An exposed strand edge beside a helix poses a double chemical problem: a binder has to satisfy backbone hydrogen bonds while fitting among both greasy and polar side chains. Here that surface belonged to a LacI/GalR-like sensor domain-containing transcriptional regulator from unclassified Flavobacteriales, and the binder was a nanobody. All structures were modeled, so every effect on binding is a prediction rather than a measurement.

Target: MFKTGEIYITPDDRDLVQIVKNAKSKHLKIGNEIGIISYNDSTLKEVVDNGITTISTDFIKMGQTLANMILNRSKRLVENSCSLIIRNSL

Starting nanobody: QVQLQESGGGLVQPGGSLRLSCAASGDTSNLAVWGWYRQSPGKQRELVATIASNGIRVHVYSVKGRFTISRENAKNAWYLQMNSLKPEDTGVYYCHALDSSGRDSWGQGTQVTVSS

The two are predicted to dock like this:
């Protein structure tokens, strides 16, 4: 589990590509030295780097989902509500 | 049961800085996550940053290196230091708190306008 430091949320795939490229160019270990959460799950995010943690697009519930992730590390798949899928980018 | 009040918004030129403050009153002993959200006209409210009781910070990538969330436990207050402001940062900024039971509290919002 990512314990301290900075986690970044990438609302679109352009930002995700940019942060992953920057981390690799700086030799930062994603999931250890930098945390990444991407909006909206996709099968590509299962395989980018060693898997990217994703969260739903329900921005109103973002705080509740992030609190649950940060305080007790939970995984949920949500079909029509906010969800968090933890992979190795955390 | 928890009341939140933002301050520090205003009009600033591109490249400028602002510091938003949120003060909490009422029963604040169970708060566990503190945050800032923003909403531009015609868009959904979006997370900008959060800080948790264990010290972990989350920022949206577009503010990396420019905005920093911090918290002052003794005053039940948290802050968003906003540097190198851009026109796209314009919007209404809301402070947010979440207690250990999952109950949300929201401020009324403070306008931030970045324009020359």
């Amino acid at each position: 589990m990512f314990k301290t430091g900075e986690i970044y949320i990438t609302p679109d795939d352009r930002d995700l590509v940019q942060i992953v490229k920057n981390a690799k160019s700086k030799h930062l270990k994603i999931g250890n030295e930098i945390g990444i959460i991407s909006y909206n799950d996709s099968t590509l995010k299962e395989v980018v780097d060693n898997g990217i943690t994703t969260i739903s697009t329900d921005f109103i519930k973002m705080g509740q989902t992030l609190a649950n992730m940060i305080l007790n590390r939970s995984k949920r798949l949500v079909e029509n509500s906010c969800s968090l899928i933890i992979r190795n980018s955390l | 049961q928890v009341q939140l009040q933002e301050s520090g918004g205003g009009l600033v030129q591109p490249g400028g800085s602002l510091r938003l403050s949120c003060a909490a009153s009422g029963d604040t002993s169970n708060l566990a996550v503190w945050g800032w959200y923003r909403q531009s006209p015609g868009k959904q409210r979006e997370l900008v940053a959060t800080i948790a009781s264990n010290g972990i910070r989350v920022h949206v990538y577009s503010v990396k290196g420019r905005f920093t969330i911090s918290r002052e436990n003794a005053k039940n207050a948290w802050y968003l230091q906003m540097n190198s402001l851009k026109p796209e940062d314009t919007g209404v900024y809301y402070c947010h708190a979440l207690d250990s039971s999952g109950r949300d509290s929201w401020g009324q919002g403070t306008q931030v306008t970045v324009s020359s």

Numbering runs sequentially along each chain, without an antibody scheme. Initially, binder residues 57 to 61 paired with the target strand at I7 and I9, while CDR1 and CDR3 met the target helix around Q64 and A67. Each step mutated the template, meaning the best design so far.

The first step changed A to Y at position 32, R to N at position 57 and G to L at position 102. The alanine had grazed target L71, the arginine had lain against E6 and paired with I7, and the glycine backbone had hydrogen-bonded to Q64. The variant was predicted to perform far worse than the template. No reliable pose emerged to explain why.

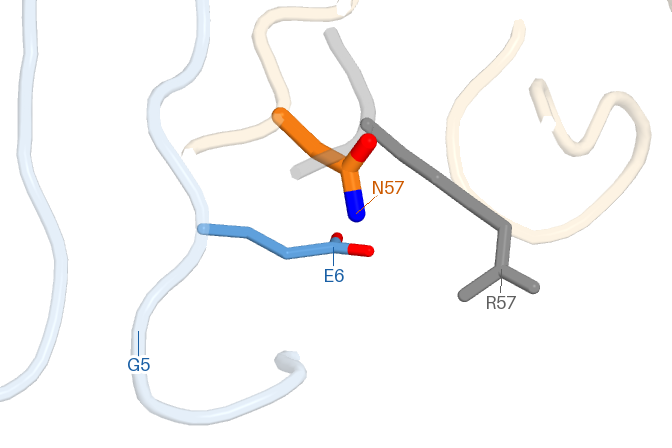
R to N at position 57 near target G5 and E6, with the old side chain gray, the new one orange and target residues blue. Dashes in these pictures mark polar contacts in a single prediction; the text goes by what most predictions agree on, which may be fewer bonds.

Next came I to Y at position 56, V to W at position 58 and H to L at position 96. The isoleucine had touched target I7 and I70, the valine I7 and I9, and the histidine nothing consistently. The computed verdict was a severely impaired binder. Its placement was uncertain, but large rings may have overfilled this aliphatic patch.

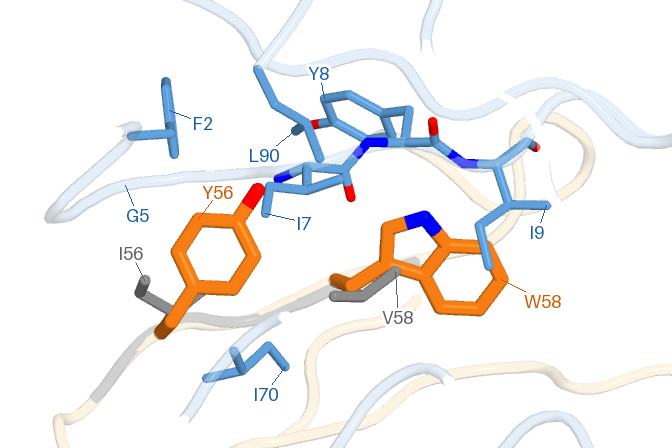
I to Y at position 56 and V to W at position 58, overlaid on the template's pose near target I7, I9 and I70.

The third step combined T to D at position 50, R to W at position 57 and L to F at position 98. The threonine had lacked a steady partner, the arginine had met target E6 and I7, and the leucine had rested on Q64. Modeling suggested much looser binding. Without a trustworthy pose, the cause remained open.

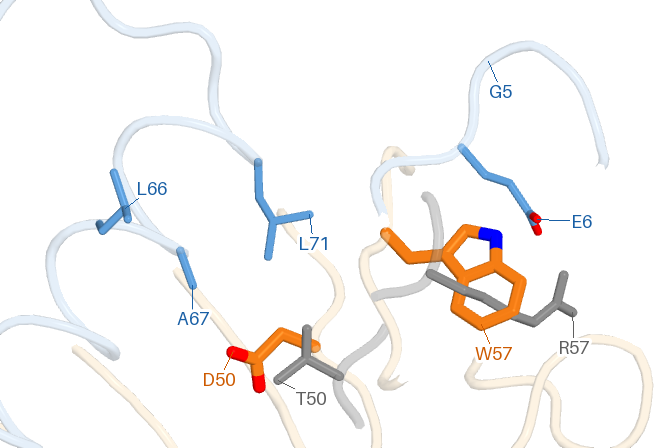
R to W at position 57 and T to D at position 50, with target E6, L66 and A67.

The fourth step changed H to F at position 59, where the backbone had paired with target I7 and I9. The binder was predicted to hold the target more firmly, and became the template. Phenylalanine kept the pairing and lay against target E6 and Y8. Its nonpolar ring probably covered that face of the strand better, outweighing a lost hydrogen bond from binder Y37 to target G63.

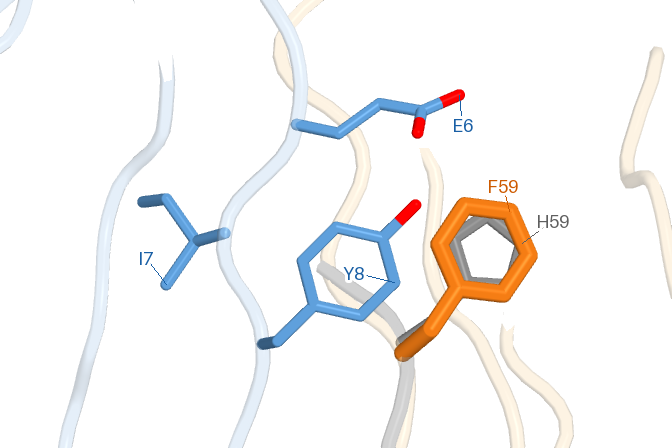
H to F at position 59, beside target E6, I7 and Y8.

Then came V to M at position 33, T to Q at position 50 and G to R at position 102. The valine had touched target A67, the threonine nothing steadily, and the glycine backbone Q64. This variant performed better in the prediction and was carried forward. Methionine reached target L71, glutamine met G63, and arginine hydrogen-bonded to N68 while contacting L71. Binder Y37 also bonded to the target backbone at I60 and G63. Longer side chains plausibly bridged gaps to the helix, though none could be credited alone.

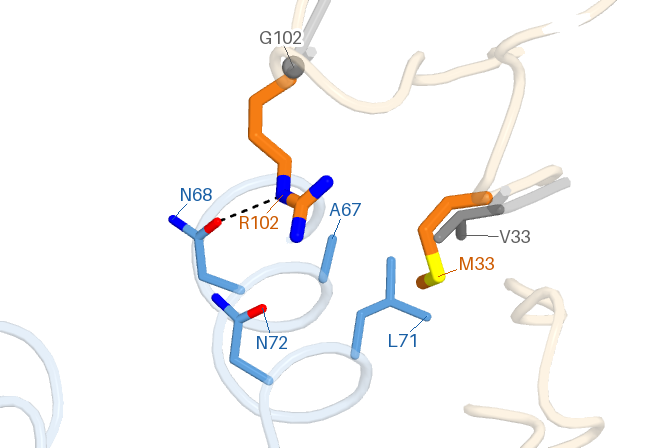
G to R at position 102 and V to M at position 33, with target A67, N68 and L71.

The sixth step made A to S at position 32, Q to W at position 50 and R to V at position 102. The alanine had skimmed target L71, the glutamine had met G63, and the arginine had engaged Q64, N68 and L71. The computed verdict was a roughly equivalent binder, so the template stayed. Tryptophan spread over target G63, L66 and A67, and valine touched Q64, perhaps offsetting the hydrogen bonds lost from binder positions 102 and 37.

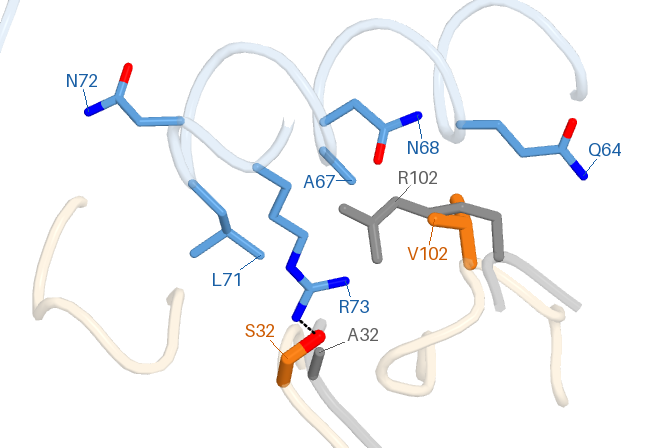
R to V at position 102 and A to S at position 32, with target Q64, N68 and L71.

The seventh brought M to I at position 33, F to H at position 59 and R to G at position 102. The methionine had covered target A67 and L71, the phenylalanine E6 and Y8, and the arginine Q64, N68 and L71. The modeled complex suggested far looser binding. Isoleucine kept its predecessor's partners and histidine hydrogen-bonded to target E6, but glycine scarcely reached Q64. Losses on strand and helix probably added up.

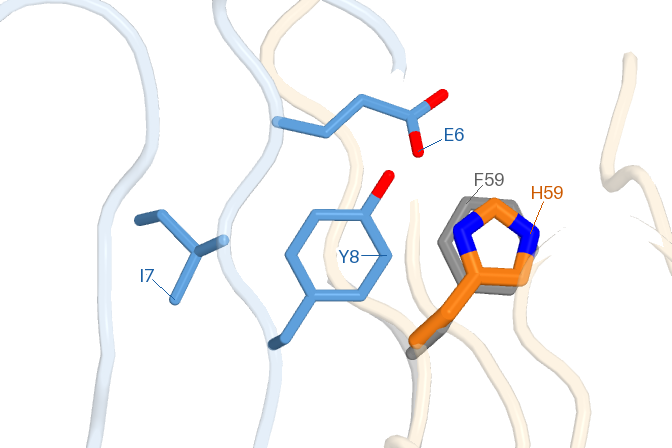
F to H at position 59, beside target E6, I7 and Y8.

Another step joined M to V at position 33, N to S at position 54 and F to H at position 59. The asparagine had brushed target I70, L71 and R73, with the methionine on A67 and L71 and the phenylalanine on E6 and Y8. The binder was expected to hold less firmly. Valine and serine made similar contacts to before, but histidine left target E6 uncovered and binder Y37 lost its hydrogen bonds, either of which could have contributed.

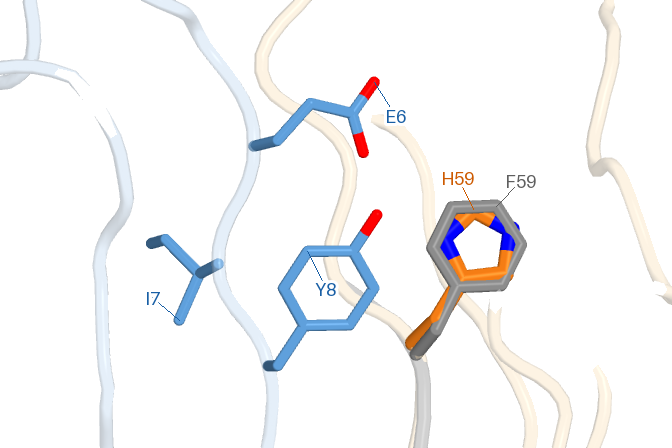
F to H at position 59, with target E6 through Y8.

The ninth step changed N to Y at position 54, at the fringe of target I70, L71 and R73. The variant was predicted to perform worse than the template. Tyrosine settled on target R73, while binder Y37, Q50 and L98 lost helix contacts, suggesting that its bulk shifted the fit.

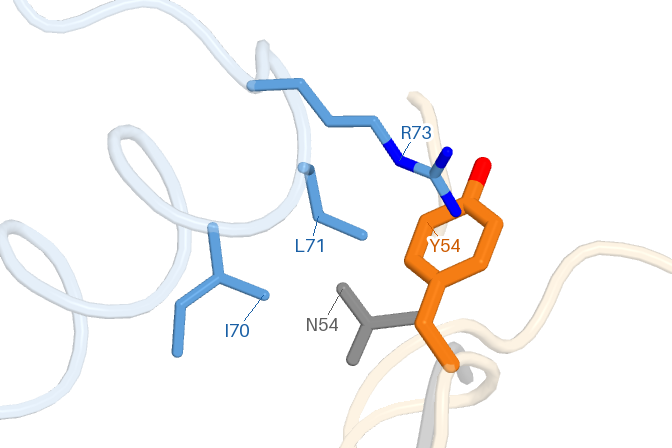
N to Y at position 54, near target I70, L71 and R73.

The same lightly engaged site then went from N to S at position 54. The computed verdict was an essentially equivalent binder, and the template was kept. Serine only grazed target I70 and R73. Some helix contacts lapsed elsewhere, but the asparagine itself apparently contributed little.

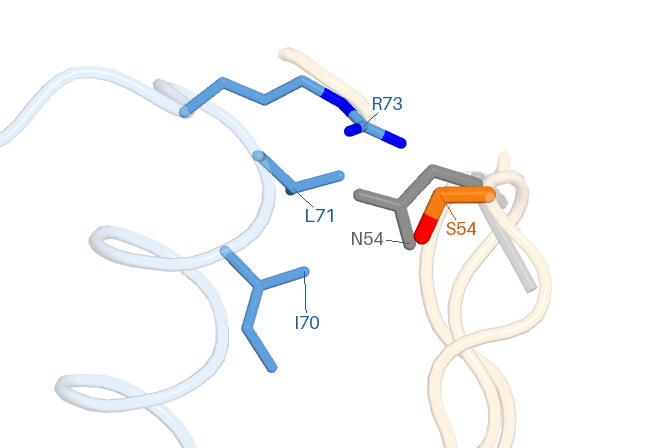
N to S at position 54, near target I70, L71 and R73.

Next were A to L at position 32, M to I at position 33 and F to R at position 59. The alanine had brushed target L71, the methionine had covered A67 and L71, and the phenylalanine E6 and Y8. The model suggested looser binding. Leucine leaned on target L71, and arginine formed a salt bridge with E6 and a hydrogen bond to Y8, but binder Y37 lost its hold on the helix. The added polar contacts seemingly could not make up for what was given up.

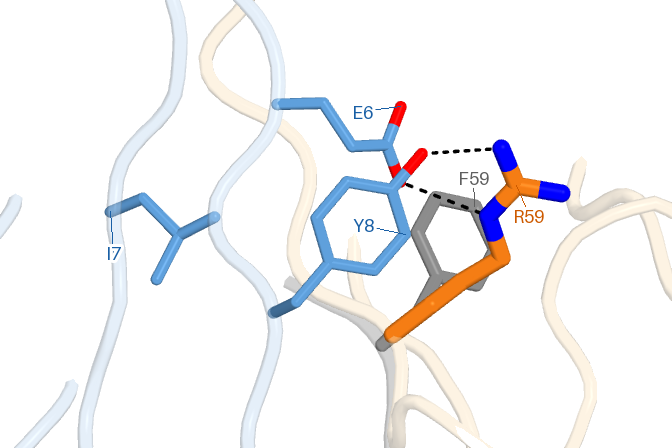
F to R at position 59, beside target E6, I7 and Y8.

The twelfth step made A to S at position 32, N to P at position 54 and L to D at position 98. The first two residues had only skirted the region around target L71, and the leucine had rested on Q64. The binder was predicted to hold more firmly, and became the template. Aspartate hydrogen-bonded to target Q64, while serine and proline had no steady partners. Binder Q50 gained a hydrogen bond to the target G63 backbone, and binder G55 to target T4. The polar match or a stiffer CDR2 turn may have helped, but the step did not separate them.

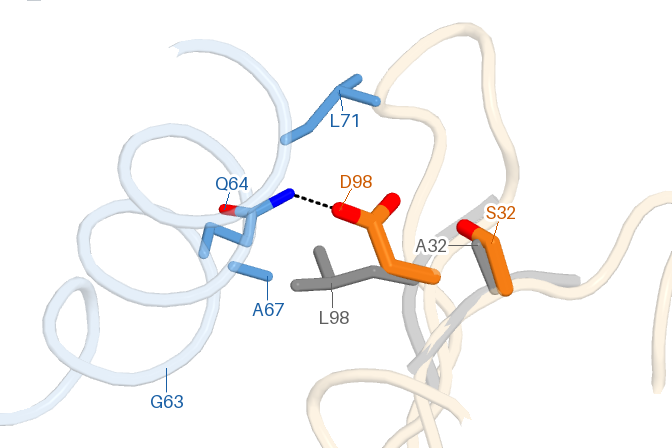
L to D at position 98 and A to S at position 32, with target Q64, A67 and L71.

Then came I to Q at position 56, R to H at position 57 and F to L at position 59. The isoleucine had nestled among target F2, K3, I7 and I70, the arginine backbone had paired with G5 and I7, and the phenylalanine had covered E6 and Y8. Predicted performance fell far below the template's. No dependable pose remained, possibly because nonpolar support for the strand pairing had weakened.

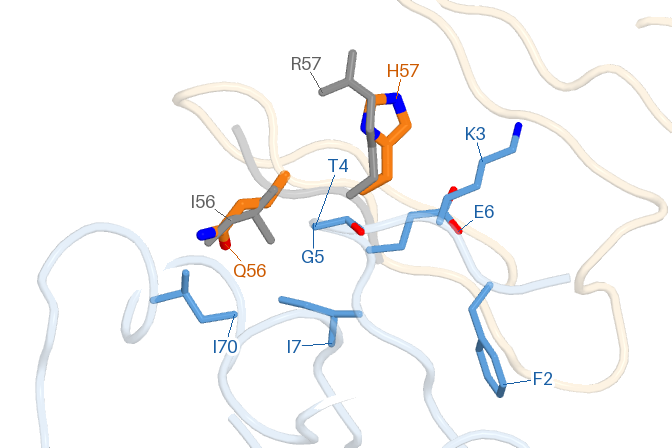
I to Q at position 56 and R to H at position 57, with target F2, G5, I7 and I70.

The fourteenth step combined I to D at position 56, F to H at position 59 and H to K at position 96. The isoleucine had occupied that same patch, the phenylalanine had covered target E6 and Y8, and the histidine had grazed Q64. The computed verdict was a badly impaired binder. The pose was unresolved, though a carboxylate among nonpolar residues would likely be costly.

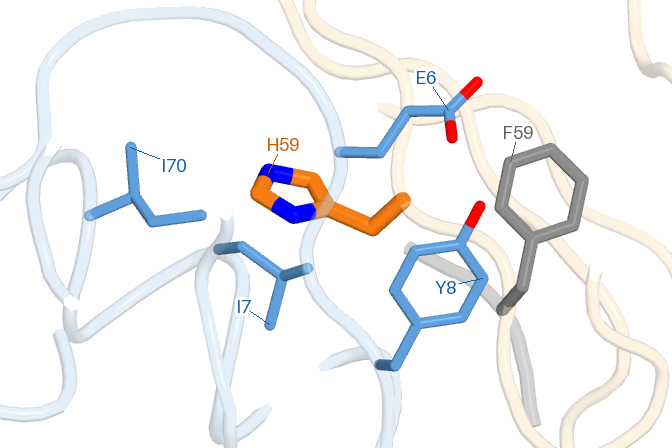
F to H at position 59, overlaid on the template's pose near target E6, I7 and Y8.

The next made Q to T at position 50, F to H at position 59 and R to H at position 102. The glutamine had bonded to target G63, the phenylalanine had covered E6 and Y8, and the arginine had met Q64 and N68. The modeled complex suggested much weaker binding. The histidines hydrogen-bonded to target E6 and N68, respectively, but threonine fell short of the helix. That gap and the missing phenyl ring probably outweighed the new bonds.

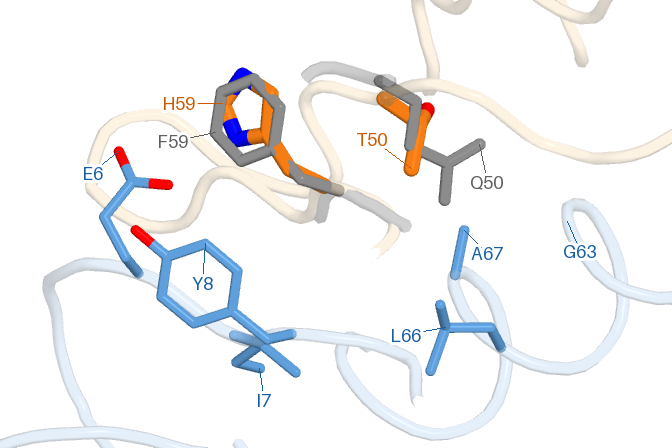
F to H at position 59 and Q to T at position 50, with target E6, Y8 and G63.

The sixteenth step changed D to Y at position 98, whose carboxylate had engaged target Q64. The binder was predicted to hold less firmly. Tyrosine left target Q64 and merely brushed N68, suggesting that a short hydrogen-bond acceptor suited this spot better than a large ring.

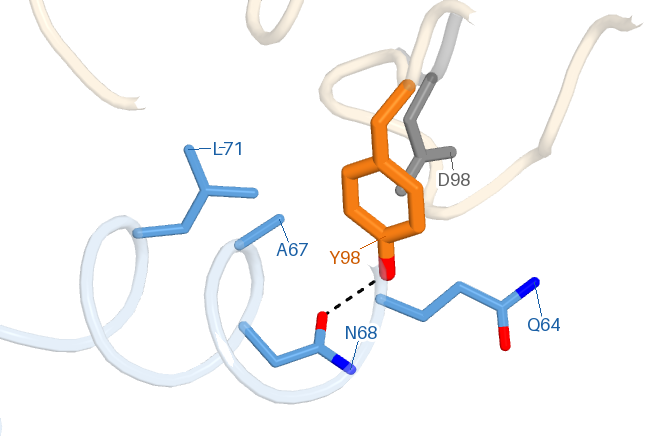
D to Y at position 98, near target Q64 and N68.

Another step changed F to I at position 59, where the ring had spanned target E6 and Y8. The variant was predicted to perform far worse than the template. Isoleucine kept the backbone pairing and touched target Y8 but missed E6, which instead formed a salt bridge with binder R57. Hydrophobicity alone was apparently insufficient without the ring's flat shape and reach.

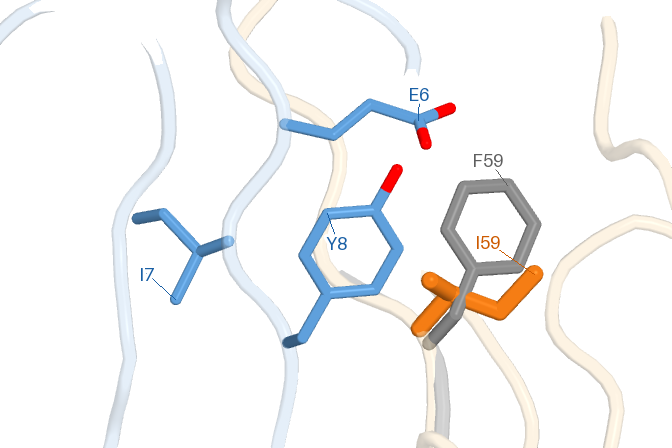
F to I at position 59, beside target E6, I7 and Y8.

The best design was therefore the template from the twelfth step, predicted to bind far better than the starting nanobody. It carried the new residues S32, M33, Q50, P54, F59, D98 and R102.

Final nanobody: QVQLQESGGGLVQPGGSLRLSCAASGDTSNLSMWGWYRQSPGKQRELVAQIASPGIRVFVYSVKGRFTISRENAKNAWYLQMNSLKPEDTGVYYCHADDSSRRDSWGQGTQVTVSS

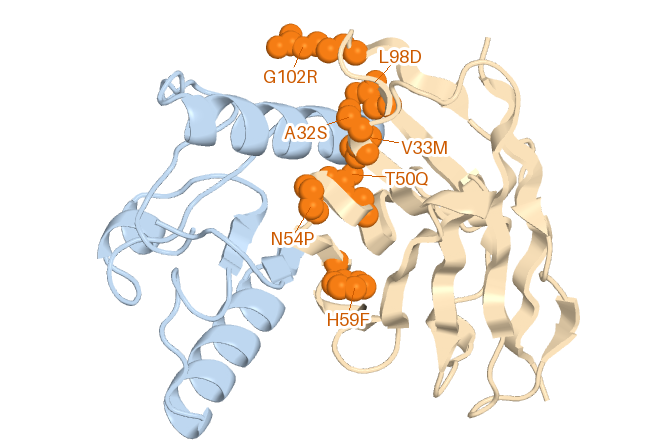
The final complex, with the target pale blue, the binder pale orange and side chains that differ from the start as orange spheres.

The predictions favored a binder that paired its backbone with the target strand through positions 55 to 61, with aliphatic I56 and V58 against target I7 and its neighbors, and binder Y61 against target T10, D15, Q18 and I19. The clearest preference was for phenylalanine at binder position 59, across target E6 and Y8. Along the helix, they favored a long nonpolar residue at binder position 33 and hydrogen bonding from binder Y37, Q50, D98 and R102, although that evidence came mostly from combined mutations. They disfavored histidine or isoleucine at position 59, tyrosine at 54 or 98 and, less certainly, polar residues at 56 or large rings at 56 and 58.